Side-chain changes in a minibinder against a CopG family protein

A helical leucine, flanked by other nonpolar side chains and bordered by polar ones, marks the site studied here on a ribbon-helix-helix protein of the CopG family from Atopobiaceae. Every structure and outcome below is a computational prediction, and none comes from an assay.

Target sequence: MSRDAMPRRLNVRISDGELEALDRASAEMGCSRSQVVRLLIHCLAGGGTRMGAGTVAFDYETSHGIVRNLRSIGTLYNQSVASLNTIAKAARESPGEVTAEDALEVLRVVDAEMTYVADSLGCLREDVARLSDRPAVFLWS

Starting binder sequence: SSEFFRNLREVIEVFLLIAIKTSEGEARKKYKELYEKFLAIVEADDDEALLRLVREVIEAADQ

Co-folded model of the target and the binder:
Amino acid sequence: MSRDAMPRRLNVRISDGELEALDRASAEMGCSRSQVVRLLIHCLAGGGTRMGAGTVAFDYETSHGIVRNLRSIGTLYNQSVASLNTIAKAARESPGEVTAEDALEVLRVVDAEMTYVADSLGCLREDVARLSDRPAVFLWS
Amino acid sequence: SSEFFRNLREVIEVFLLIAIKTSEGEARKKYKELYEKFLAIVEADDDEALLRLVREVIEAADQ
């Protein structure tokens, strides 16, 4: 039988120096002592020996989503740049060999990329808003 | 401006000039209208308007 969401208490003896460090973290993060402790426990549970790594996953799912979206934007940008440069070079150097169909195809690729970038930026804005609703977590090395 | 927008201008222009030469009637009138808009956008150095023009050109070509 499980208890309520947070039914357990943790009692530990800590030094004066440890308490001062906890209070400093609490003030810097804008959250309670208990919230700092629970965050540290979640970091341990999520990564084995991640203590002192200098990376903090205040919201691993949201942070991973941001990185994924940025990588996708970069990949699509590089693909459209290559196609655009190829047709533009042909237009300068061999104008009789450029067809309307080839030029239009490149314009379609650019339009599709701009649409994807706009959608991805919308998703990123939503992810940033979600981060602002959660306790701040300091990055330390 | 950046190399991307310079190349984009060149591709839009080559398409519109070919489309004007190879179309007739309403389609040609629309491509001429888009070409005048293109020239105004280039003179204003307005890269955001240039991106919006890309969609207008595609829509005209789909008709």
């Amino acid at each position: 039988m499980s208890r309520d969401a947070m039914p357990r208490r943790l009692n530990v003896r800590i030094s004066d120096g440890e308490l001062e460090a906890l209070d400093r973290a609490s003030a810097e993060m804008g959250c309670s002592r208990s919230q700092v402790v629970r965050l540290l426990i979640h970091c341990l549970a999520g990564g084995g020996t991640r203590m002192g790594a200098g990376t903090v996953a205040f919201d691993y799912e949201t942070s991973h989503g941001i990185v994924r979206n940025l990588r996708s934007i970069g990949t699509l940008y590089n693909q459209s740049v290559a196609s655009l440069n190829t047709i533009a070079k042909a237009a300068r150097e061999s104008p009789g060999e450029v067809t309307a169909e080839d030029a239009l195809e490149v314009l379609r690729v650019v339009d599709a990329e701009m649409t994807y970038v706009a959608d991805s930026l919308g998703c990123l804005r939503e992810d940033v808003a979600r981060l602002s609703d959660r306790p701040a977590v300091f990055l330390w090395s | 401006s950046s190399e991307f927008f310079r190349n984009l201008r060149e591709v839009i222009e080559v398409f519109l000039l070919i489309a004007i030469k190879t179309s007739e009637g309403e389609a040609r009138k629309k491509y001429k209208e888009l070409y005048e808009k293109f020239l105004a956008i280039v003179e204003a150095d307005d890269d955001e308007a240039l991106l919006r023009l890309v969609r207008e050109v595609i829509e005209a070509a789909d008709q």

The binder has 63 residues, so every higher number below belongs to the target. Its first helix crosses that leucine, Leu84, and extends toward Ala100, while its third helix meets Leu104, Leu107, Arg108 and Asp111. Each variant is made from the running best and compared with it.

(1) Binder Arg6, which sits in the first helix near the like charge of target Arg92, is changed to Phe. The variant ranks about the same, and the starting design remains the running best. The ring only grazes Arg92, and the removed repulsion apparently costs little.

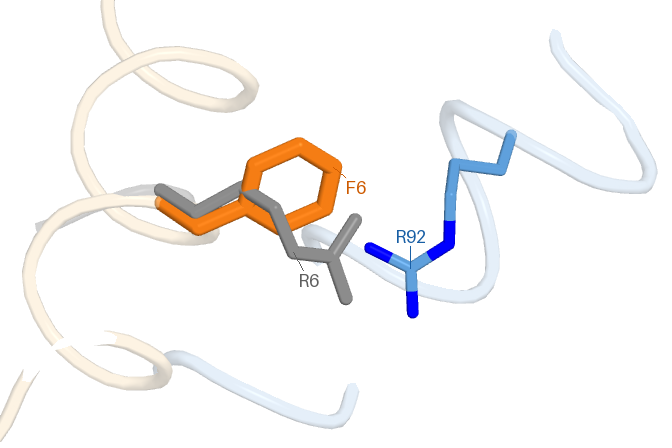
Binder Arg6 to Phe is shown beside target Arg92, with the old side chain in gray, the new one in orange and the target in blue. In every panel, a dashed line is a polar contact in that particular model; the description keeps to bonds found in a majority of the models.

(2) Asn7 to Ala shortens a first-helix residue that rests against target Leu84 and Ala88 and hydrogen bonds to Asn85 and Arg92. Predicted affinity increases, and this becomes the running best. Ala7 retains only Leu84, but binder Glu3 now bonds to Asn85 and binder Phe4 reaches Val110 and Met114, although some packing farther along the helix is lost. A small, helix-favoring residue may let the helix settle more advantageously.

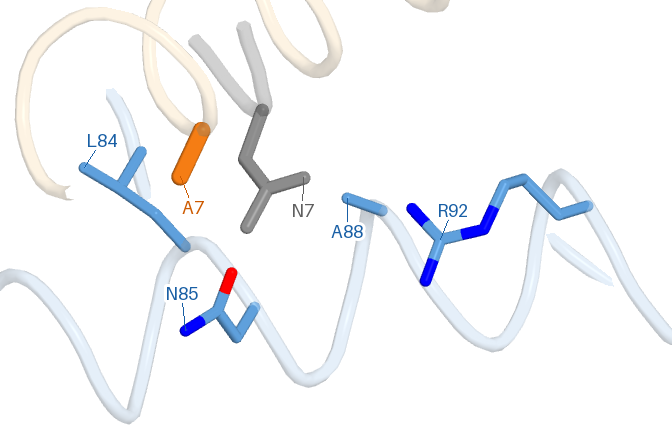
Binder Asn7 to Ala is shown with target Leu84, Asn85, Ala88 and Arg92.

(3) Phe4 to Trp enlarges a ring near the binder's amino terminus that nestles among target Tyr77, Ser80, Val81, Leu84, Val110 and Met114. The mutation is expected to hurt and is not kept. Tryptophan hydrogen bonds to Ser80 but loses Met114, and binder Glu3 and Arg6 lose their bonds to Asn85. The larger ring probably fits this mostly nonpolar pocket less well and displaces its neighbors.

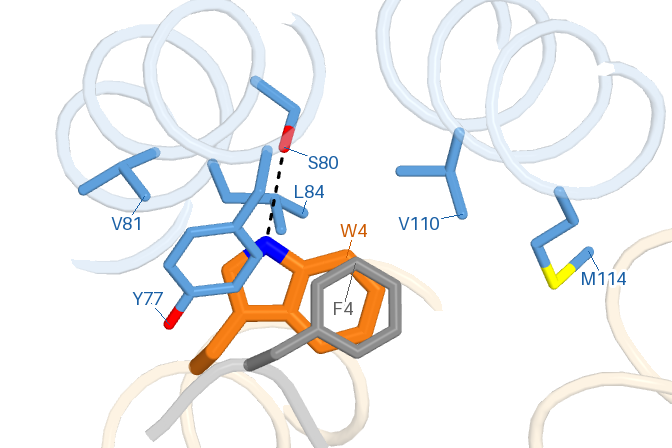
Binder Phe4 to Trp is shown among target Tyr77, Ser80, Val81, Leu84, Val110 and Met114.

(4) Ser1 to Val alters the binder's first residue, which brushes target Tyr77, while Phe4 to Met replaces the ring in the same pocket. The pair is predicted to diminish binding greatly and is discarded. Val1 stays marginal, and Met4 keeps Tyr77, Val81 and Met114 but gives up Ser80, Leu84 and Val110. An underfilled pocket is the likelier cause, though neither mutation is tested alone.

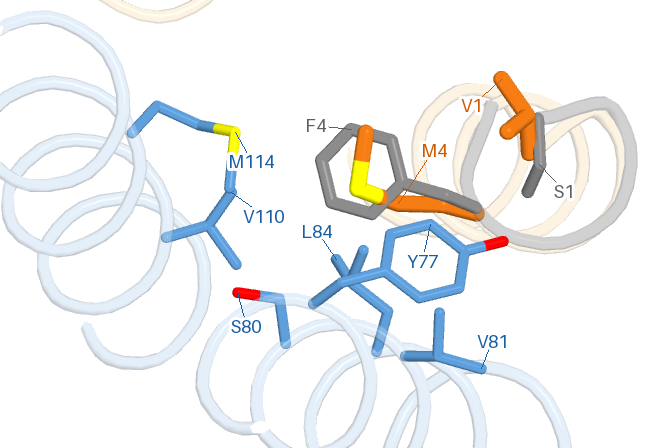
Binder Phe4 to Met and Ser1 to Val are shown with target Tyr77, Ser80, Val81, Leu84, Val110 and Met114.

(5) Val14 to Ile and Thr22 to Glu both fall in the binder's first helix, where the valine touches target Ala91 and the threonine has no stable partner. The variant ranks higher, and both mutations are carried forward. Ile14 covers Ala88 as well as Ala91, while Glu22 just reaches Ala100. The extra carbon plausibly fills space above the small alanines, but the two contributions cannot be separated.

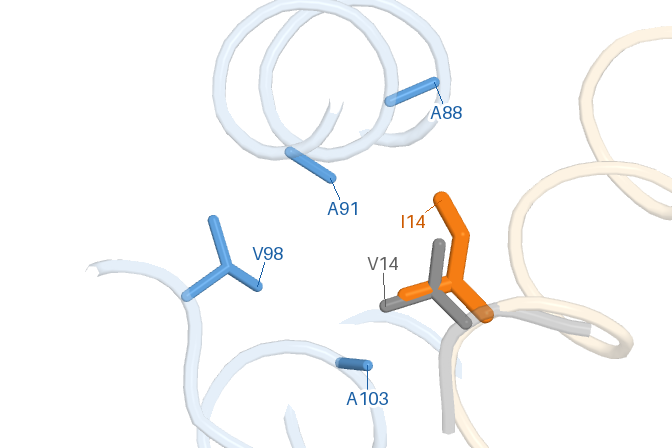
Binder Val14 to Ile is shown with target Ala88, Ala91, Val98 and Ala103.

(6) Ile18 to Leu reshapes a first-helix contact with target Ala100, and Glu43 to Lys reverses a second-helix charge that makes no lasting target contact. The combination is computed to be favorable and becomes the running best. Leu18 spreads across Ala100 and the target's loop residues Val98 and Thr99, and binder Glu22 hydrogen bonds to the Ala100 backbone, while binder Ile12 loosens from Leu107. Leucine's more distal branch may suit the loop, although Lys43, still without a partner, could contribute indirectly.

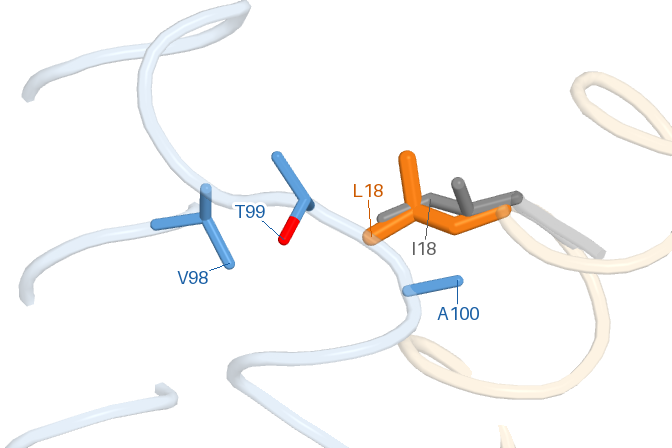
Binder Ile18 to Leu is shown against target Val98, Thr99 and Ala100.

(7) Ala7 to Ser and Val11 to Phe change successive turns of the binder's first helix. Both old residues touch target Leu84, and the valine also meets Ile87 and Leu107. Predicted affinity decreases sharply, so neither mutation is retained. Ser7 bonds to Asn85, and Phe11 adds Ala103 and Val106. These added contacts do not explain the loss, which might reflect crowding by the ring or serine's weaker preference for a helix.

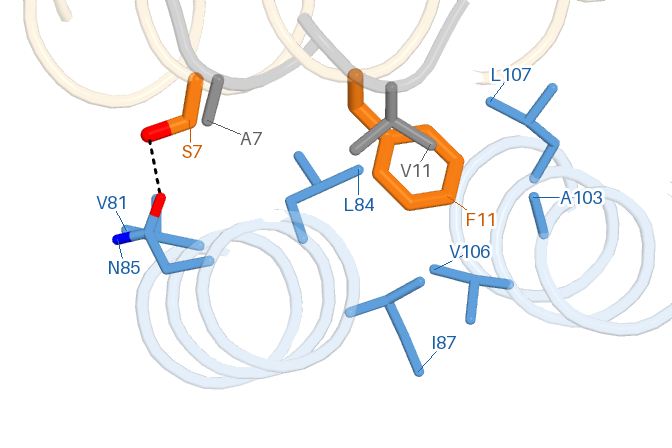
Binder Val11 to Phe and Ala7 to Ser are shown with target residues including Leu84, Asn85, Ile87, Ala103, Val106 and Leu107.

(8) Leu8 to Arg and Leu18 to Val replace first-helix leucines that lie, respectively, on target Leu84 and on the stretch from Val98 to Ala100. The variant ranks far lower and is set aside. The binder cannot be placed reliably, so its new contacts are unknown. A charge against Leu84 and a shorter reach toward the loop are both plausible liabilities.

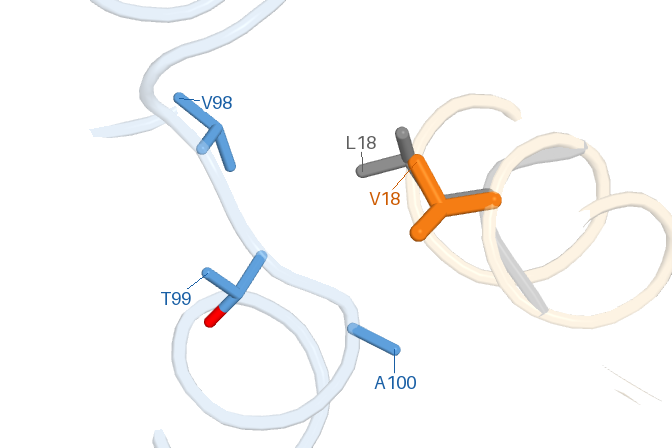
Binder Leu18 to Val is shown near target Val98, Thr99 and Ala100.

(9) Ile12 to Val trims a first-helix side chain that only skims target Leu107. Predicted binding is essentially unchanged, and the running best stands. Valine makes fuller contact with Leu107, which suggests that this particular contact carries little weight.

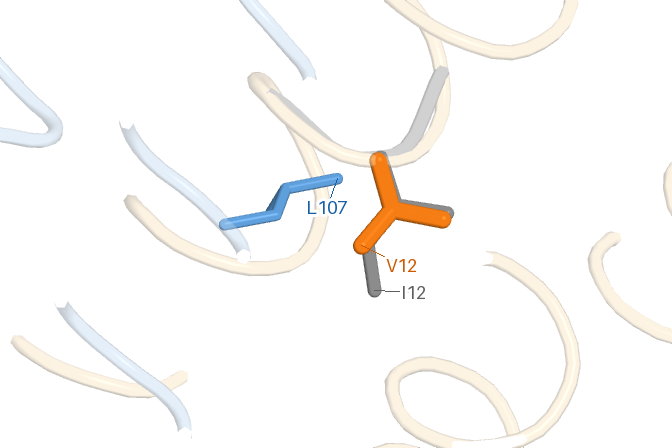
Binder Ile12 to Val is shown beside target Leu107.

(10) Leu8 to Glu alters the binder's contact with target Leu84, and Val57 to Ala shortens a third-helix residue at the fringe of Leu104 and Leu107. The pair is computed to be strongly unfavorable and is dropped. Glu8 lies against Leu84, Val110 and Met114, close to the like charge of Glu113, and binder Phe4 shifts off Ser80 and Val81. Ala57 scarcely meets Leu107. Charge burial and repulsion probably contribute, as both variants with a charged residue 8 fare badly, but each carries a second mutation.

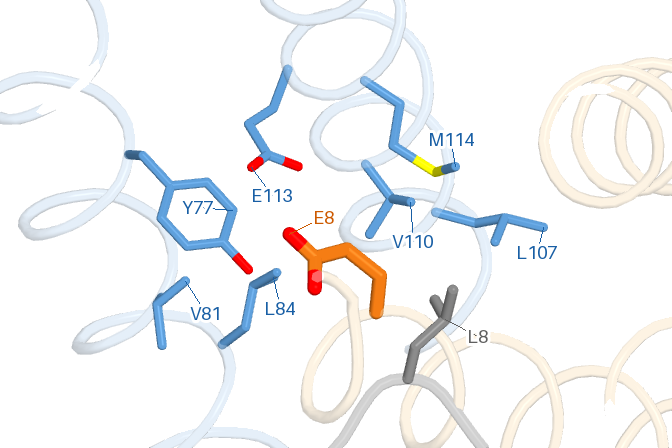
Binder Leu8 to Glu is shown with target residues including Leu84, Val110, Glu113 and Met114.

(11) Phe15 to Tyr adds a hydroxyl to a first-helix ring lying over target Ala100, Ala103, Leu104 and Leu107. Arg55 to Met replaces a third-helix residue that forms a salt bridge with Asp111 and a hydrogen bond with Thr115. Together they are expected to hurt, and neither is kept. Tyr15 preserves the ring's contacts, whereas Met55 loses both polar interactions. Binder Leu18 also leaves Val98, and Glu22 leaves Ala100. The missing salt bridge is a reasonable suspect, though the hydroxyl may disturb the loop region too.

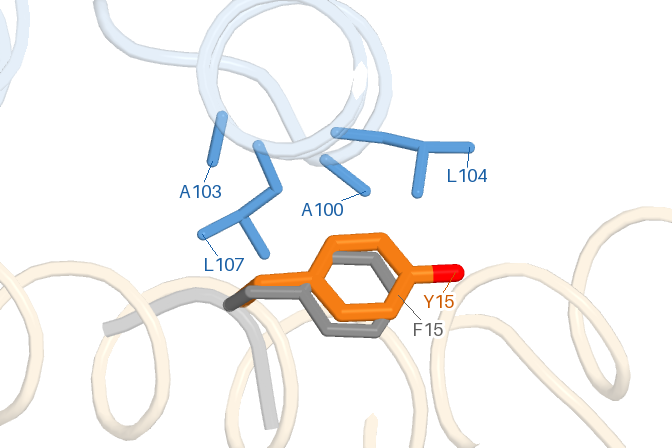
Binder Phe15 to Tyr is shown over target Ala100, Ala103, Leu104 and Leu107.

(12) Arg9 to Ala removes a first-helix charge with no persistent target partner. The variant ranks level with the running best and is not adopted. Ala9 likewise stays clear of the target. Binder Ile12 regains Leu107 while Glu22 loses its hold on Ala100, so these shifts seem either minor or offsetting.

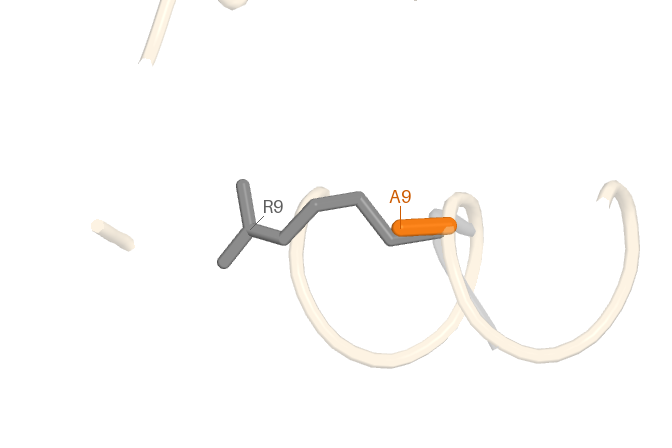
Binder Arg9 to Ala is shown with no target residue near enough to draw.

(13) Phe15 to Met exchanges the binder's ring over target Ala100, Ala103, Leu104 and Leu107 for a flexible chain. Predicted affinity holds steady, and phenylalanine stays. Methionine keeps all of these partners except Ala100, implying that this patch does not require an aromatic group.

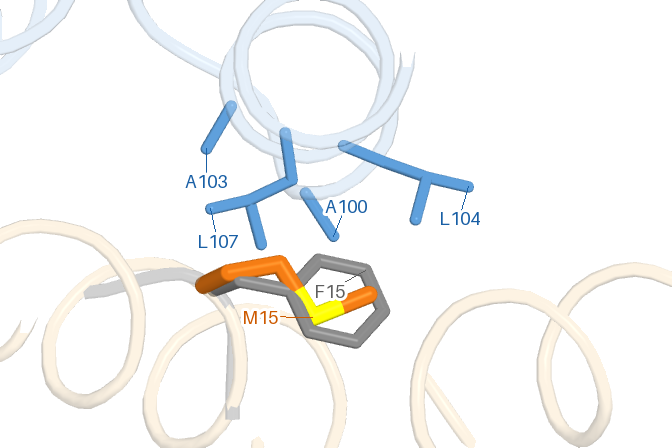
Binder Phe15 to Met is shown with target Ala100, Ala103, Leu104 and Leu107.

(14) Ala7 to Tyr enlarges the binder residue beside target Leu84, and Asp62 to Tyr replaces the third helix's salt-bridge partner for target Arg108. The variant is predicted to diminish binding and goes no further. Tyr7 touches Val81, Leu84 and Asn85, and Tyr62 leans on Leu104 and Arg108 without pairing charges. Binder Ile14, Leu18 and Glu22 each lose some contact. Bulk at position 7, the lost salt bridge or both could be responsible.

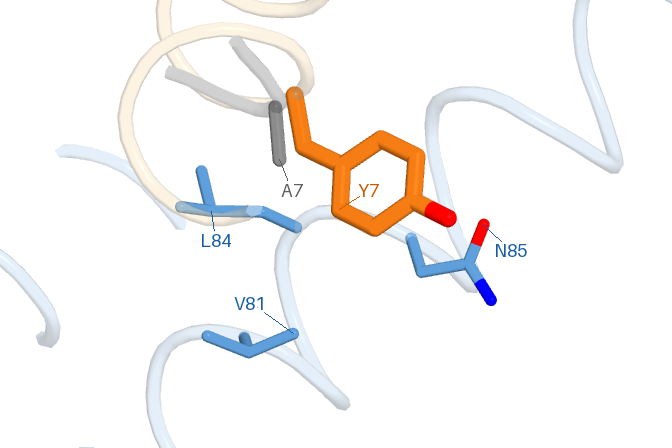
Binder Ala7 to Tyr is shown with target Val81, Leu84 and Asn85.

(15) Val54 to Leu lengthens a third-helix residue in glancing contact with target Leu107 and Asp111. The mutation is computed to be neutral, leaving the running best in place. Leucine now rests against both, and any gain from nonpolar packing may be offset by covering part of a charged group.

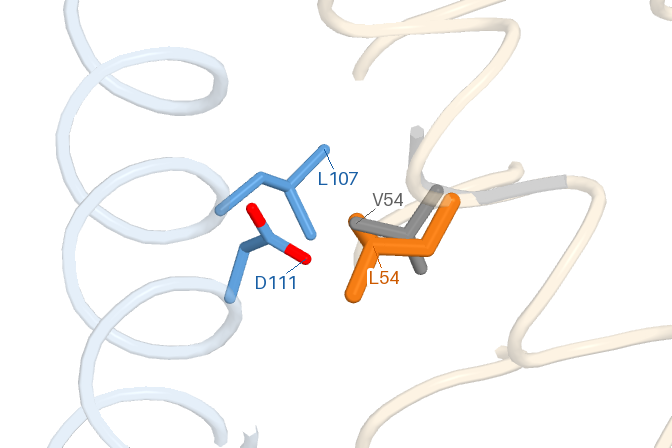
Binder Val54 to Leu is shown beside target Leu107 and Asp111.

(16) Phe15 to Ala removes the binder's ring from target Ala100, Ala103, Leu104 and Leu107, while Leu18 to Met changes its contact with Val98, Thr99 and Ala100. The variant ranks about the same and is not carried forward. Ala15 hardly reaches its patch, Met18 retains only Ala100, and binder Ile12 regains Leu107. The contacts do not readily explain this tolerance, which suggests that position 15 matters less than its footprint implies.

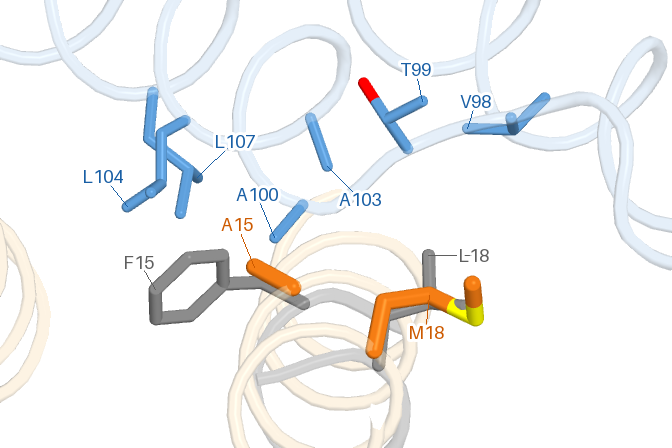
Binder Phe15 to Ala and Leu18 to Met are shown with target Val98, Thr99, Ala100, Ala103, Leu104 and Leu107.

The best design overall is variant 6, which carries Asn7 to Ala, Val14 to Ile, Ile18 to Leu, Thr22 to Glu and Glu43 to Lys. It ranks far higher than the starting design, and its interface is predicted with confidence.

Final binder sequence: SSEFFRALREVIEIFLLLAIKESEGEARKKYKELYEKFLAIVKADDDEALLRLVREVIEAADQ

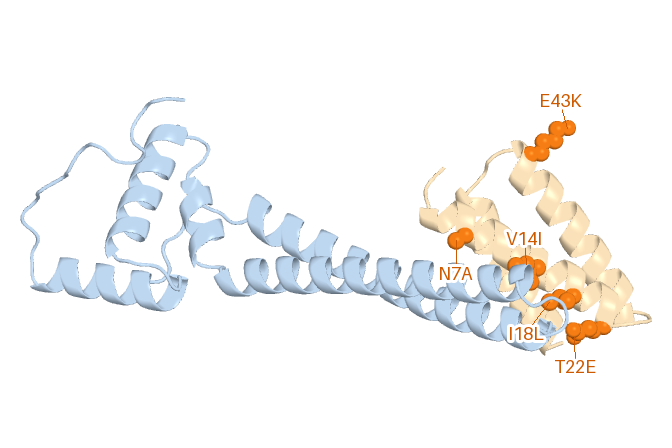
The final complex is shown with the target in pale blue, the binder in pale orange and the side chains that differ from the start as orange spheres.

The predictions favor a binder whose first helix presents a closely sized nonpolar face around target Leu84. Phenylalanine suits position 4 better than tryptophan, and alanine suits position 7 better than asparagine. On the less direct evidence of paired mutations, they also favor Leu8, a compact Val11, Ile14 over target Ala88 and Ala91, and Leu18 with Glu22 near the loop. On the third helix, they support keeping Arg55 and Asp62 opposite target Asp111 and Arg108.

Binder positions 6, 9, 12, 15 and 54 tolerate at least some substitution. The changes to avoid appear to be replacement of Phe4, charge at position 8, large rings at positions 7 and 11, and loss of the salt bridges. Additional contacts alone do not reliably raise predicted affinity for this target.